The binder covers a helical face of 50S ribosomal protein L29 from a Micrarchaeota archaeon. Lysines and arginines crowd this surface, offering charged tips for pairing and long hydrocarbon stems for packing, with small and aliphatic residues between them. The binder, a 94-residue miniprotein, meets it with its second, third and fourth helices.

Target sequence: MAVIKKNELKEMSAKAAQAKIADLEKAILELHGEGKREKVKPLRRTIAKLKTHIGQVMASTGEKPKV

Starting binder: SLLMRRLNRIIDRLGRRAQRRMRRSIKRGLKAGKSPKAIVKRANAMADDFITELVPAMLKASGGDANAVYSALDSPAFAKHLDTIFKIIADIPN

Co-folded model of the target and the binder:
């Protein structure tokens, strides 16, 4: 299942992280449809880490406020 | 640490709010006769909304300290809310 290592996360662009989030959101919906709901937790945690990385990268590269 | 306690409180506050909203939405969907698939889809969107709201709140509270936020996301407090949200969705009749 898609657990991202810290080194891998640090190297991702904001765009790559956003694409990964979309993939994980799709995977979560498929897991619920298959009744494999216990596999969803690590994916949601990974999404939260990806969003944190995006927030960090956007702050360091200039203003693109989403707030 | 004081910062980690603050981040955990944000997790708890937003997590409990998300759980209440999710339970209400599921209850209304069941009462309205919506399909289980539609109810699950909305509940998953609400779980995503929780994450979308949580991350900026924690980054703001930490002064942009992403490492503190990563630590909070690995905390038992966050894991507990994810477990509860999973359970709520898993209990939706199908």
């Amino acid at each position: 299942m898609a657990v991202i290592k810290k080194n891998e996360l640090k190297e991702m662009s904001a765009k790559a992280a956003q694409a990964k989030i979309a993939d994980l959101e799709k995977a979560i919906l498929e897991l619920h449809g298959e009744g494999k709901r216990e596999k969803v937790k690590p994916l949601r945690r990974t999404i939260a880490k990806l969003k944190t990385h995006i927030g960090q990268v956007m702050a360091s590269t200039g203003e693109k406020p989403k707030v | 640490s004081l910062l980690m306690r603050r981040l955990n409180r944000i997790i708890d506050r937003l997590g409990r709010r998300a759980q209440r909203r999710m339970r209400r939405s599921i209850k209304r969907g069941l009462k309205a006769g919506k399909s289980p698939k539609a109810i699950v889809k909305r509940a998953n969107a609400m779980a995503d909304d929780f994450i979308t709201e949580l991350v900026p709140a924690m980054l703001k509270a930490s002064g942009g300290d992403a490492n503190a936020v990563y630590s909070a996301l690995d905390s038992p407090a966050f894991a507990k809310h994810l477990d509860t949200i999973f359970k709520i969705i898993a209990d939706i009749p199908n």

All structures and outcomes here come from computation, and none has been measured. Each variant carries substitutions in the binder and is compared with the parent, the best design up to that point.

## Variant 1: I51M+F78A

I51M+F78A is predicted to be damaging. In the parent, binder I51 on helix 2 rests against target A48 and K51, while binder F78 on helix 4 covers target R45 and A48. The variant cannot be placed reliably on the target, so its contacts are unknown. Removing the ring may leave a gap, but the two substitutions cannot be judged separately. Neither is kept.

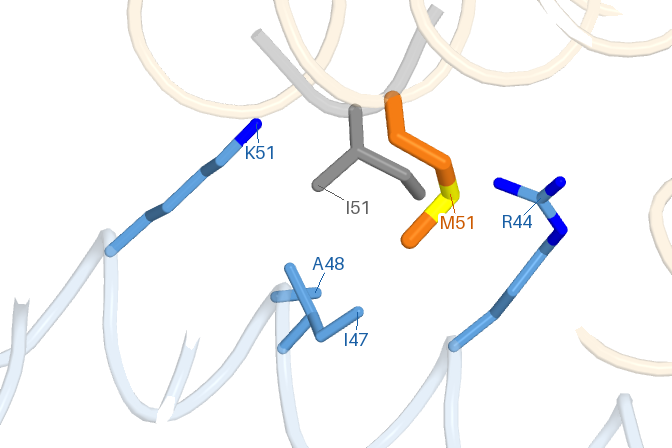
I51M beside target R44, I47, A48 and K51, with the old side chain gray, the new one orange and target residues blue. In every panel, a dashed line is a polar contact in that particular model; the text follows the consensus of the predictions, so the two can differ.

## Variant 2: D74W

With D74W, predicted binding is weaker. The binder's aspartate on helix 3 forms salt bridges with target R45 and K49. Tryptophan is bulky and uncharged, so it can replace neither, and this variant also lacks a dependable binding pose. The lost charge pairing is a plausible cause, and D74 stays.

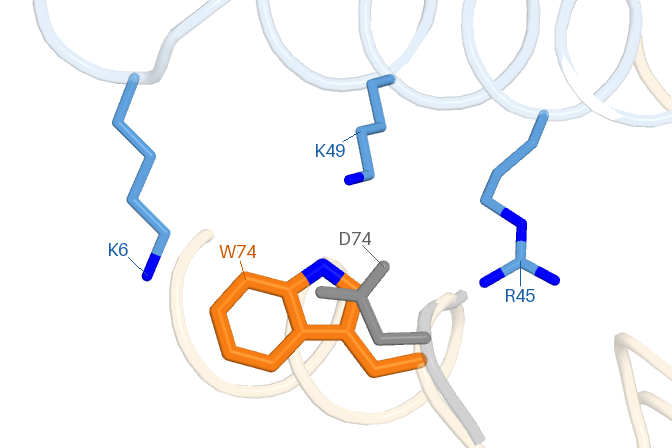
D74W, laid onto the parent's pose, near target K6, R45 and K49.

## Variant 3: F86V

Predicted affinity rises sharply with F86V. The phenylalanine on binder helix 4 lies against target R37, whereas valine only grazes target R37, E38 and K41. These contacts do not explain so large a gain, although a smaller side chain may let the helix settle more comfortably. This variant becomes the parent.

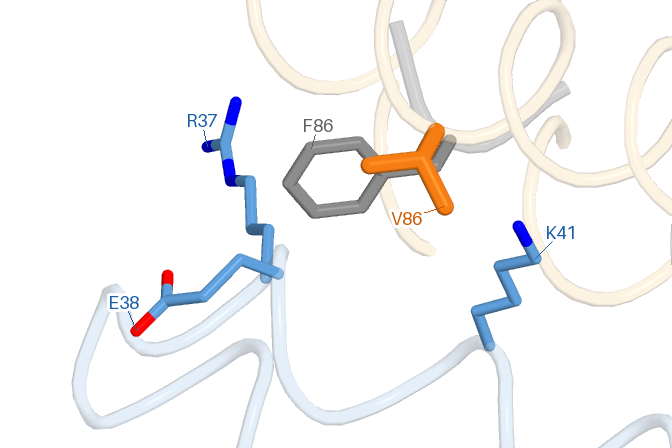
F86V with target R37, E38 and K41.

## Variant 4: F78M

F78M is predicted to be harmful. The binder's ring packs against target R45, but methionine makes no lasting contact with the target. A flat, rigid ring probably lies along an arginine better than a flexible chain does, so being hydrophobic seems insufficient here. F78 is retained.

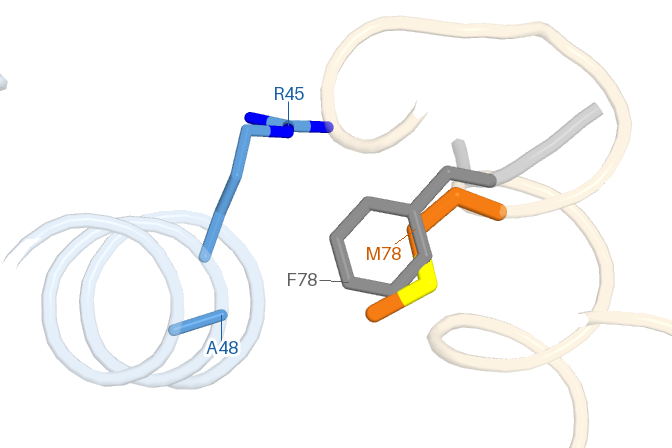
F78M beside target R45 and A48.

## Variant 5: Y70D

Y70D makes predicted binding much weaker. The tyrosine on binder helix 3 spans target L9, K49 and T52. Aspartate keeps contact only with K49, with which it forms a salt bridge, and binder L59 also loses its contact with target G55. Even on a basic surface, a new charge pair apparently cannot repay the loss of broad aromatic packing. The parent keeps Y70.

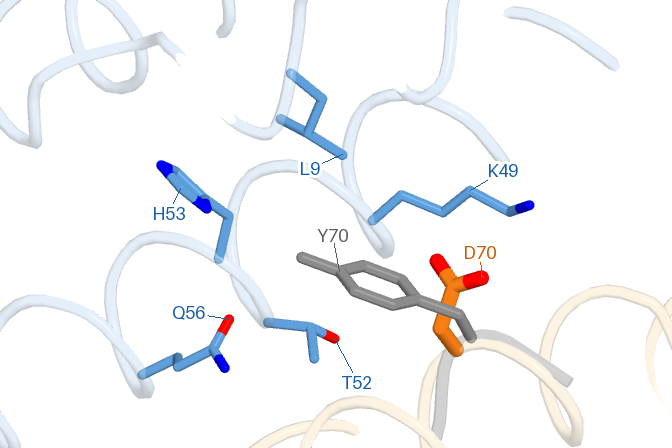
Y70D among target L9, K49, T52, H53 and Q56.

## Variant 6: L73M

Predicted affinity falls with L73M. Both side chains pack against target A48 and K49 from binder helix 3, but the backbone hydrogen bond from this position to target R45 disappears. A new hydrogen bond between binder T52 and target K51 does not make up the difference. Branched leucine may hold the helix in a better position than methionine does, and it stays.

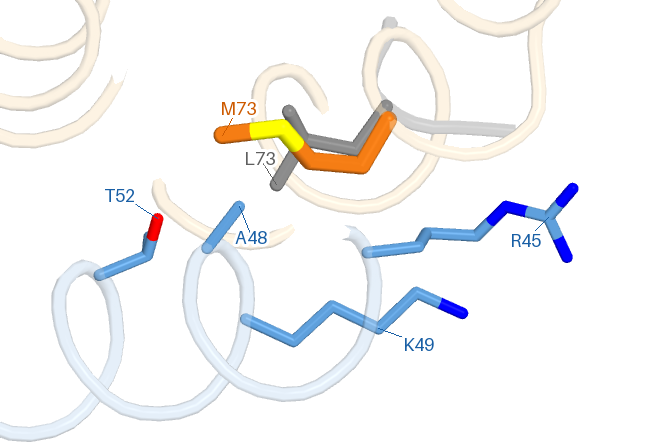
L73M with target R45, A48, K49 and T52.

## Variant 7: N44G

N44G is predicted to be damaging. The asparagine on binder helix 2 hydrogen-bonds to target H32 and R44 and also packs against H32. Glycine leaves only a backbone hydrogen bond to R44. Nearby, binder I51 shifts from target K51 to R44, and binder V86 picks up target E38. The loss probably reflects the missing side chain, perhaps compounded by glycine's tendency to loosen helices. The substitution is discarded.

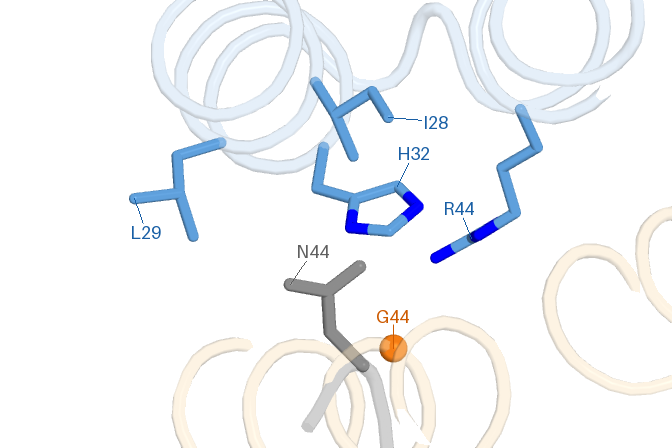
N44G near target I28, L29, H32 and R44.

## Variant 8: L59S

For L59S, predicted affinity falls steeply. Leucine on binder helix 2 covers target T52 and G55, while serine has no persistent partner on the target. A glycine leaves the surface of its helix exposed, and a large nonpolar side chain seems well suited to filling that hollow. L59 remains.

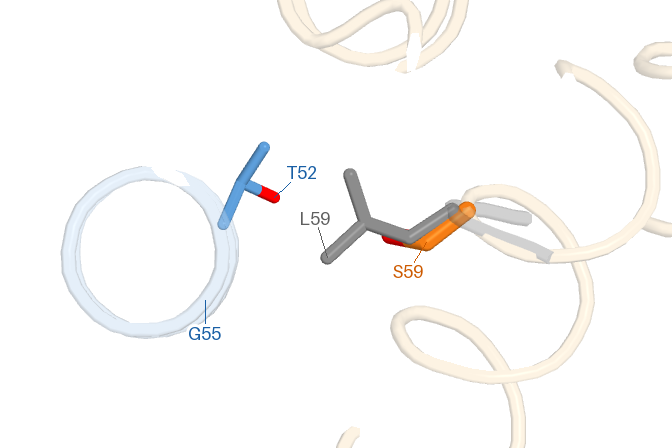
L59S opposite target T52 and G55.

## Variant 9: A79S

A79S is predicted to be helpful. Alanine on binder helix 4 only brushes target K41 and R45. Serine adds a hydroxyl that hydrogen-bonds to R45, giving the arginine a polar partner with little extra bulk. That bond is the likely source of the gain, and S79 is carried forward.

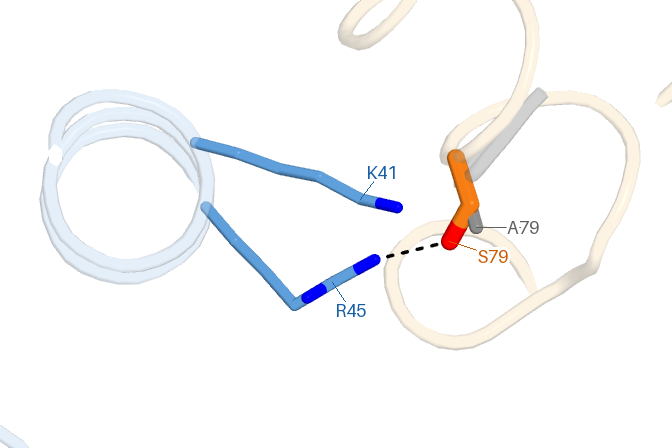
A79S beside target K41 and R45.

## Variant 10: I51D

Predicted binding is stronger with I51D. Isoleucine packs against target A48 and K51; aspartate keeps the K51 contact and forms a salt bridge with target R44. The surroundings adjust too. Binder D48 and T52 gain hydrogen bonds to target K51, and binder F78 gains contact with target A48, while binder N44 loses target H32 and binder L59 loses target T52.

A short polar residue may suit this spot between two basic side chains, though with so much rearrangement the salt bridge cannot take sole credit. This variant is the new parent.

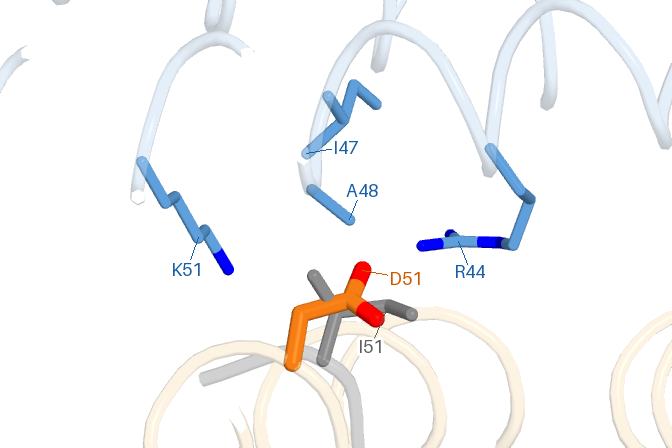
I51D among target R44, I47, A48 and K51.

## Variant 11: D48W+V69H

D48W+V69H is predicted to be severely damaging. Binder D48 on helix 2 sits close to the like charge of target E25, but also forms a salt bridge with target K51. Tryptophan removes both the repulsion and the bridge, while keeping the packing on E25 and a backbone hydrogen bond to K51. On helix 3, histidine touches target T52 as valine does and adds a hydrogen bond to target Q56.

Elsewhere, binder A47 and L82 lose target R44 and binder A66 loses target Q56, although binder I85 and L59 pick up those respective partners. Lost charge pairing or added bulk at either site could be responsible. Both substitutions are dropped.

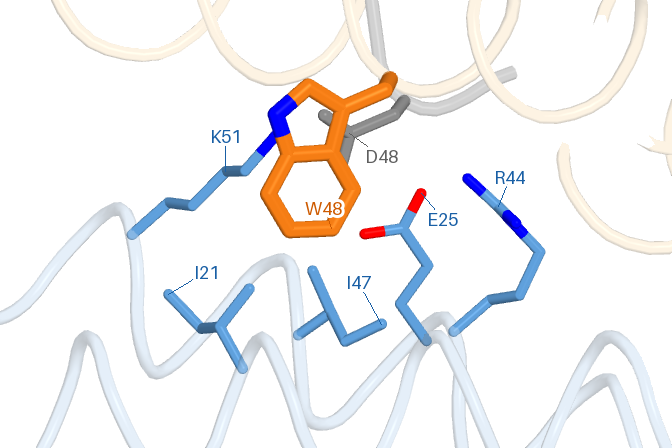
D48W with target I21, E25, R44, I47 and K51.

## Variant 12: N44Y+P56Q

N44Y+P56Q is predicted to be advantageous. In this parent, binder N44 touches target L29 and hydrogen-bonds to target R44. Tyrosine gives up that bonding but spreads across target I28, L29, H32 and V40, and hydrogen-bonds to H32. Further along binder helix 2, P56 has no stable target contact, and the glutamine replacing it just reaches target V67. Binder A47 and L82 lose their packing on target R44, and binder D51 its packing on target K51.

The ring looks well matched to this largely nonpolar patch, but replacing a proline may also steady the helix. The gain belongs to the pair, and both enter the parent.

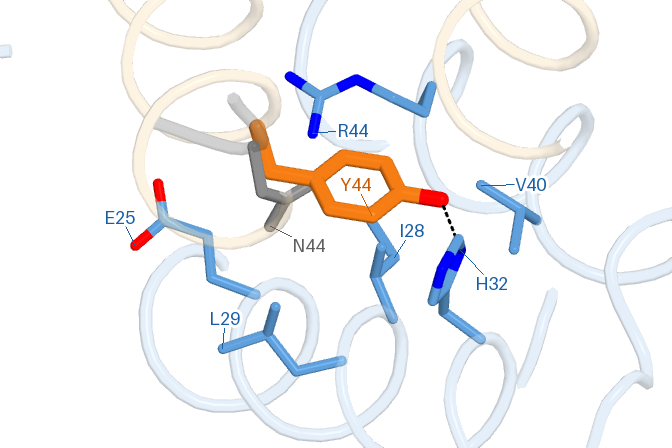
N44Y near target E25, I28, L29, H32, V40 and R44.

## Variant 13: T52Q+L59K

T52Q+L59K gives weaker predicted binding. Binder T52 on helix 2 hydrogen-bonds to target K51 and touches target V67, whereas glutamine merely packs against K51. At binder position 59, lysine trades leucine's packing on target G55 for a hydrogen bond to that residue's backbone. Binder D48 loses its backbone bond to target K51, while binder D51 and L82 regain packing on target K51 and R44, respectively.

The result agrees with L59S in suggesting a need for nonpolar cover over G55, but T52Q may contribute. The parent is unchanged.

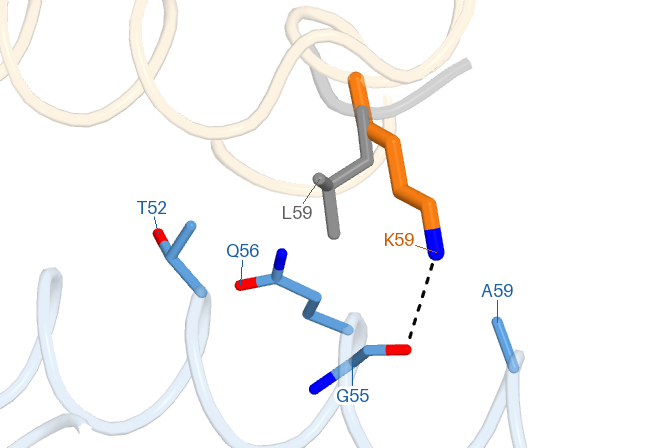
L59K with target T52, G55, Q56 and A59.

## Variant 14: D51S

D51S is predicted to be tolerated, with essentially no change. The binder loses this position's salt bridge to target R44. Serine rests against target K51 instead, and binder A47 and L82 regain contact with R44. The bridge therefore seems dispensable, and the benefit of I51D may owe more to a small polar side chain than to charge. With no clear gain, D51 stays.

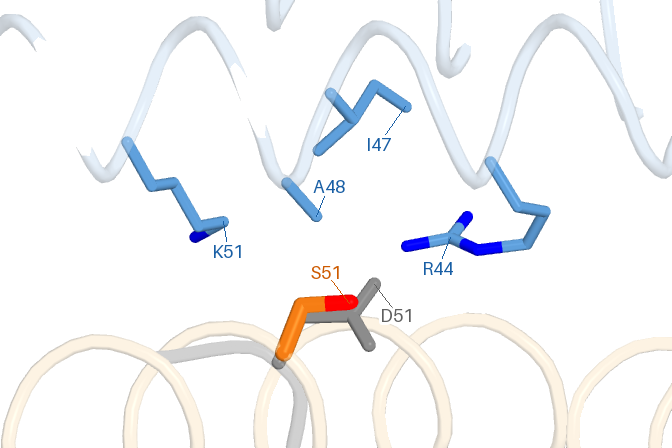
D51S beside target R44, I47, A48 and K51.

## Variant 15: V86L

V86L is predicted to be harmless, leaving binding about level. In the present parent, binder V86 packs against target R37, V40 and K41. Leucine touches the same residues, and binder L82 adds a contact with target R44. Taken with F86V, this suggests that the site accepts either branched aliphatic side chain more readily than a phenyl ring. V86 is retained.

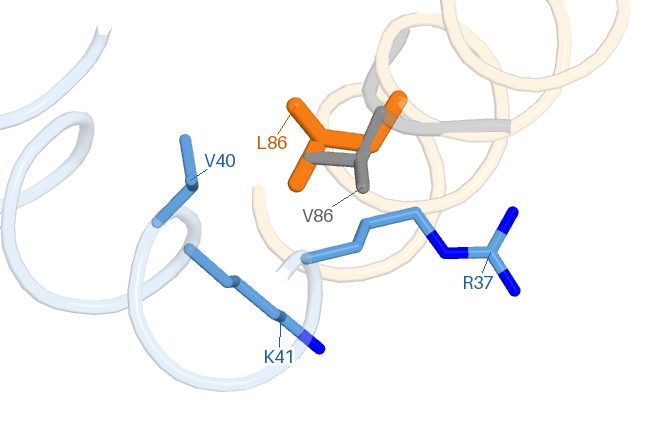
V86L against target R37, V40 and K41.

## Variant 16: L82I

Predicted affinity holds roughly steady with L82I. Leucine on binder helix 4 lies along target K41 and R45, and isoleucine reaches target R44 as well. Meanwhile, binder Y44 loses its hydrogen bond to target H32, and binder F78 loses contact with target R45. These changes may offset one another, and the parent keeps L82.

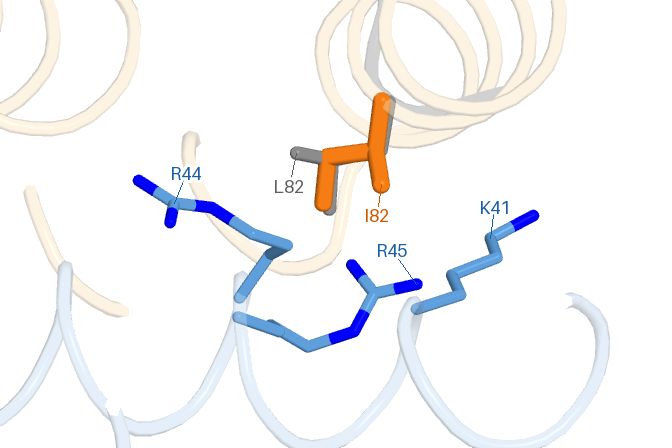
L82I with target K41, R44 and R45.

## What the target wants from a binder

The best design overall is variant 12, which carries N44Y+I51D+P56Q+A79S+F86V. Its interface is modelled with confidence, and its predicted binding is far stronger than that of the starting design.

Final binder: SLLMRRLNRIIDRLGRRAQRRMRRSIKRGLKAGKSPKAIVKRAYAMADDFDTELVQAMLKASGGDANAVYSALDSPAFSKHLDTIVKIIADIPN

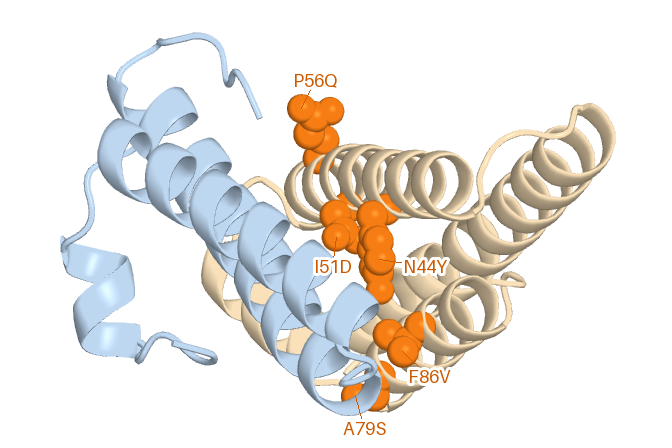
The final complex, with the target pale blue, the binder pale orange and side chains that differ from the start shown as orange spheres.

The predictions favor well-fitted packing at the heart of the interface. The clearest cases are an aromatic residue at binder position 70, spanning target L9, K49 and T52, and leucine at binder 59, over target G55. Binder L73 and F78 cover the region around target R45, A48 and K49. Binder 82 takes leucine or isoleucine, and binder 86 valine or leucine, along the target's basic side chains. Tyrosine at binder 44 covers the patch around target L29 and H32, though its support comes only in combination with P56Q.

Around this packing, the predictions favor compact polar residues: serine at binder 79 for target R45, aspartate at binder 74 for target K49, and aspartate or serine at binder 51. Binder D48 and T52 also make polar contacts, but neither is tested alone.

The predictions argue against short polar replacements at binder 59 or 70, methionine at 73 or 78, glycine at 44, tryptophan at 74 and phenylalanine at 86. The target's positive charge invites salt bridges, but the modelled outcomes give no reason to sacrifice broad packing for one.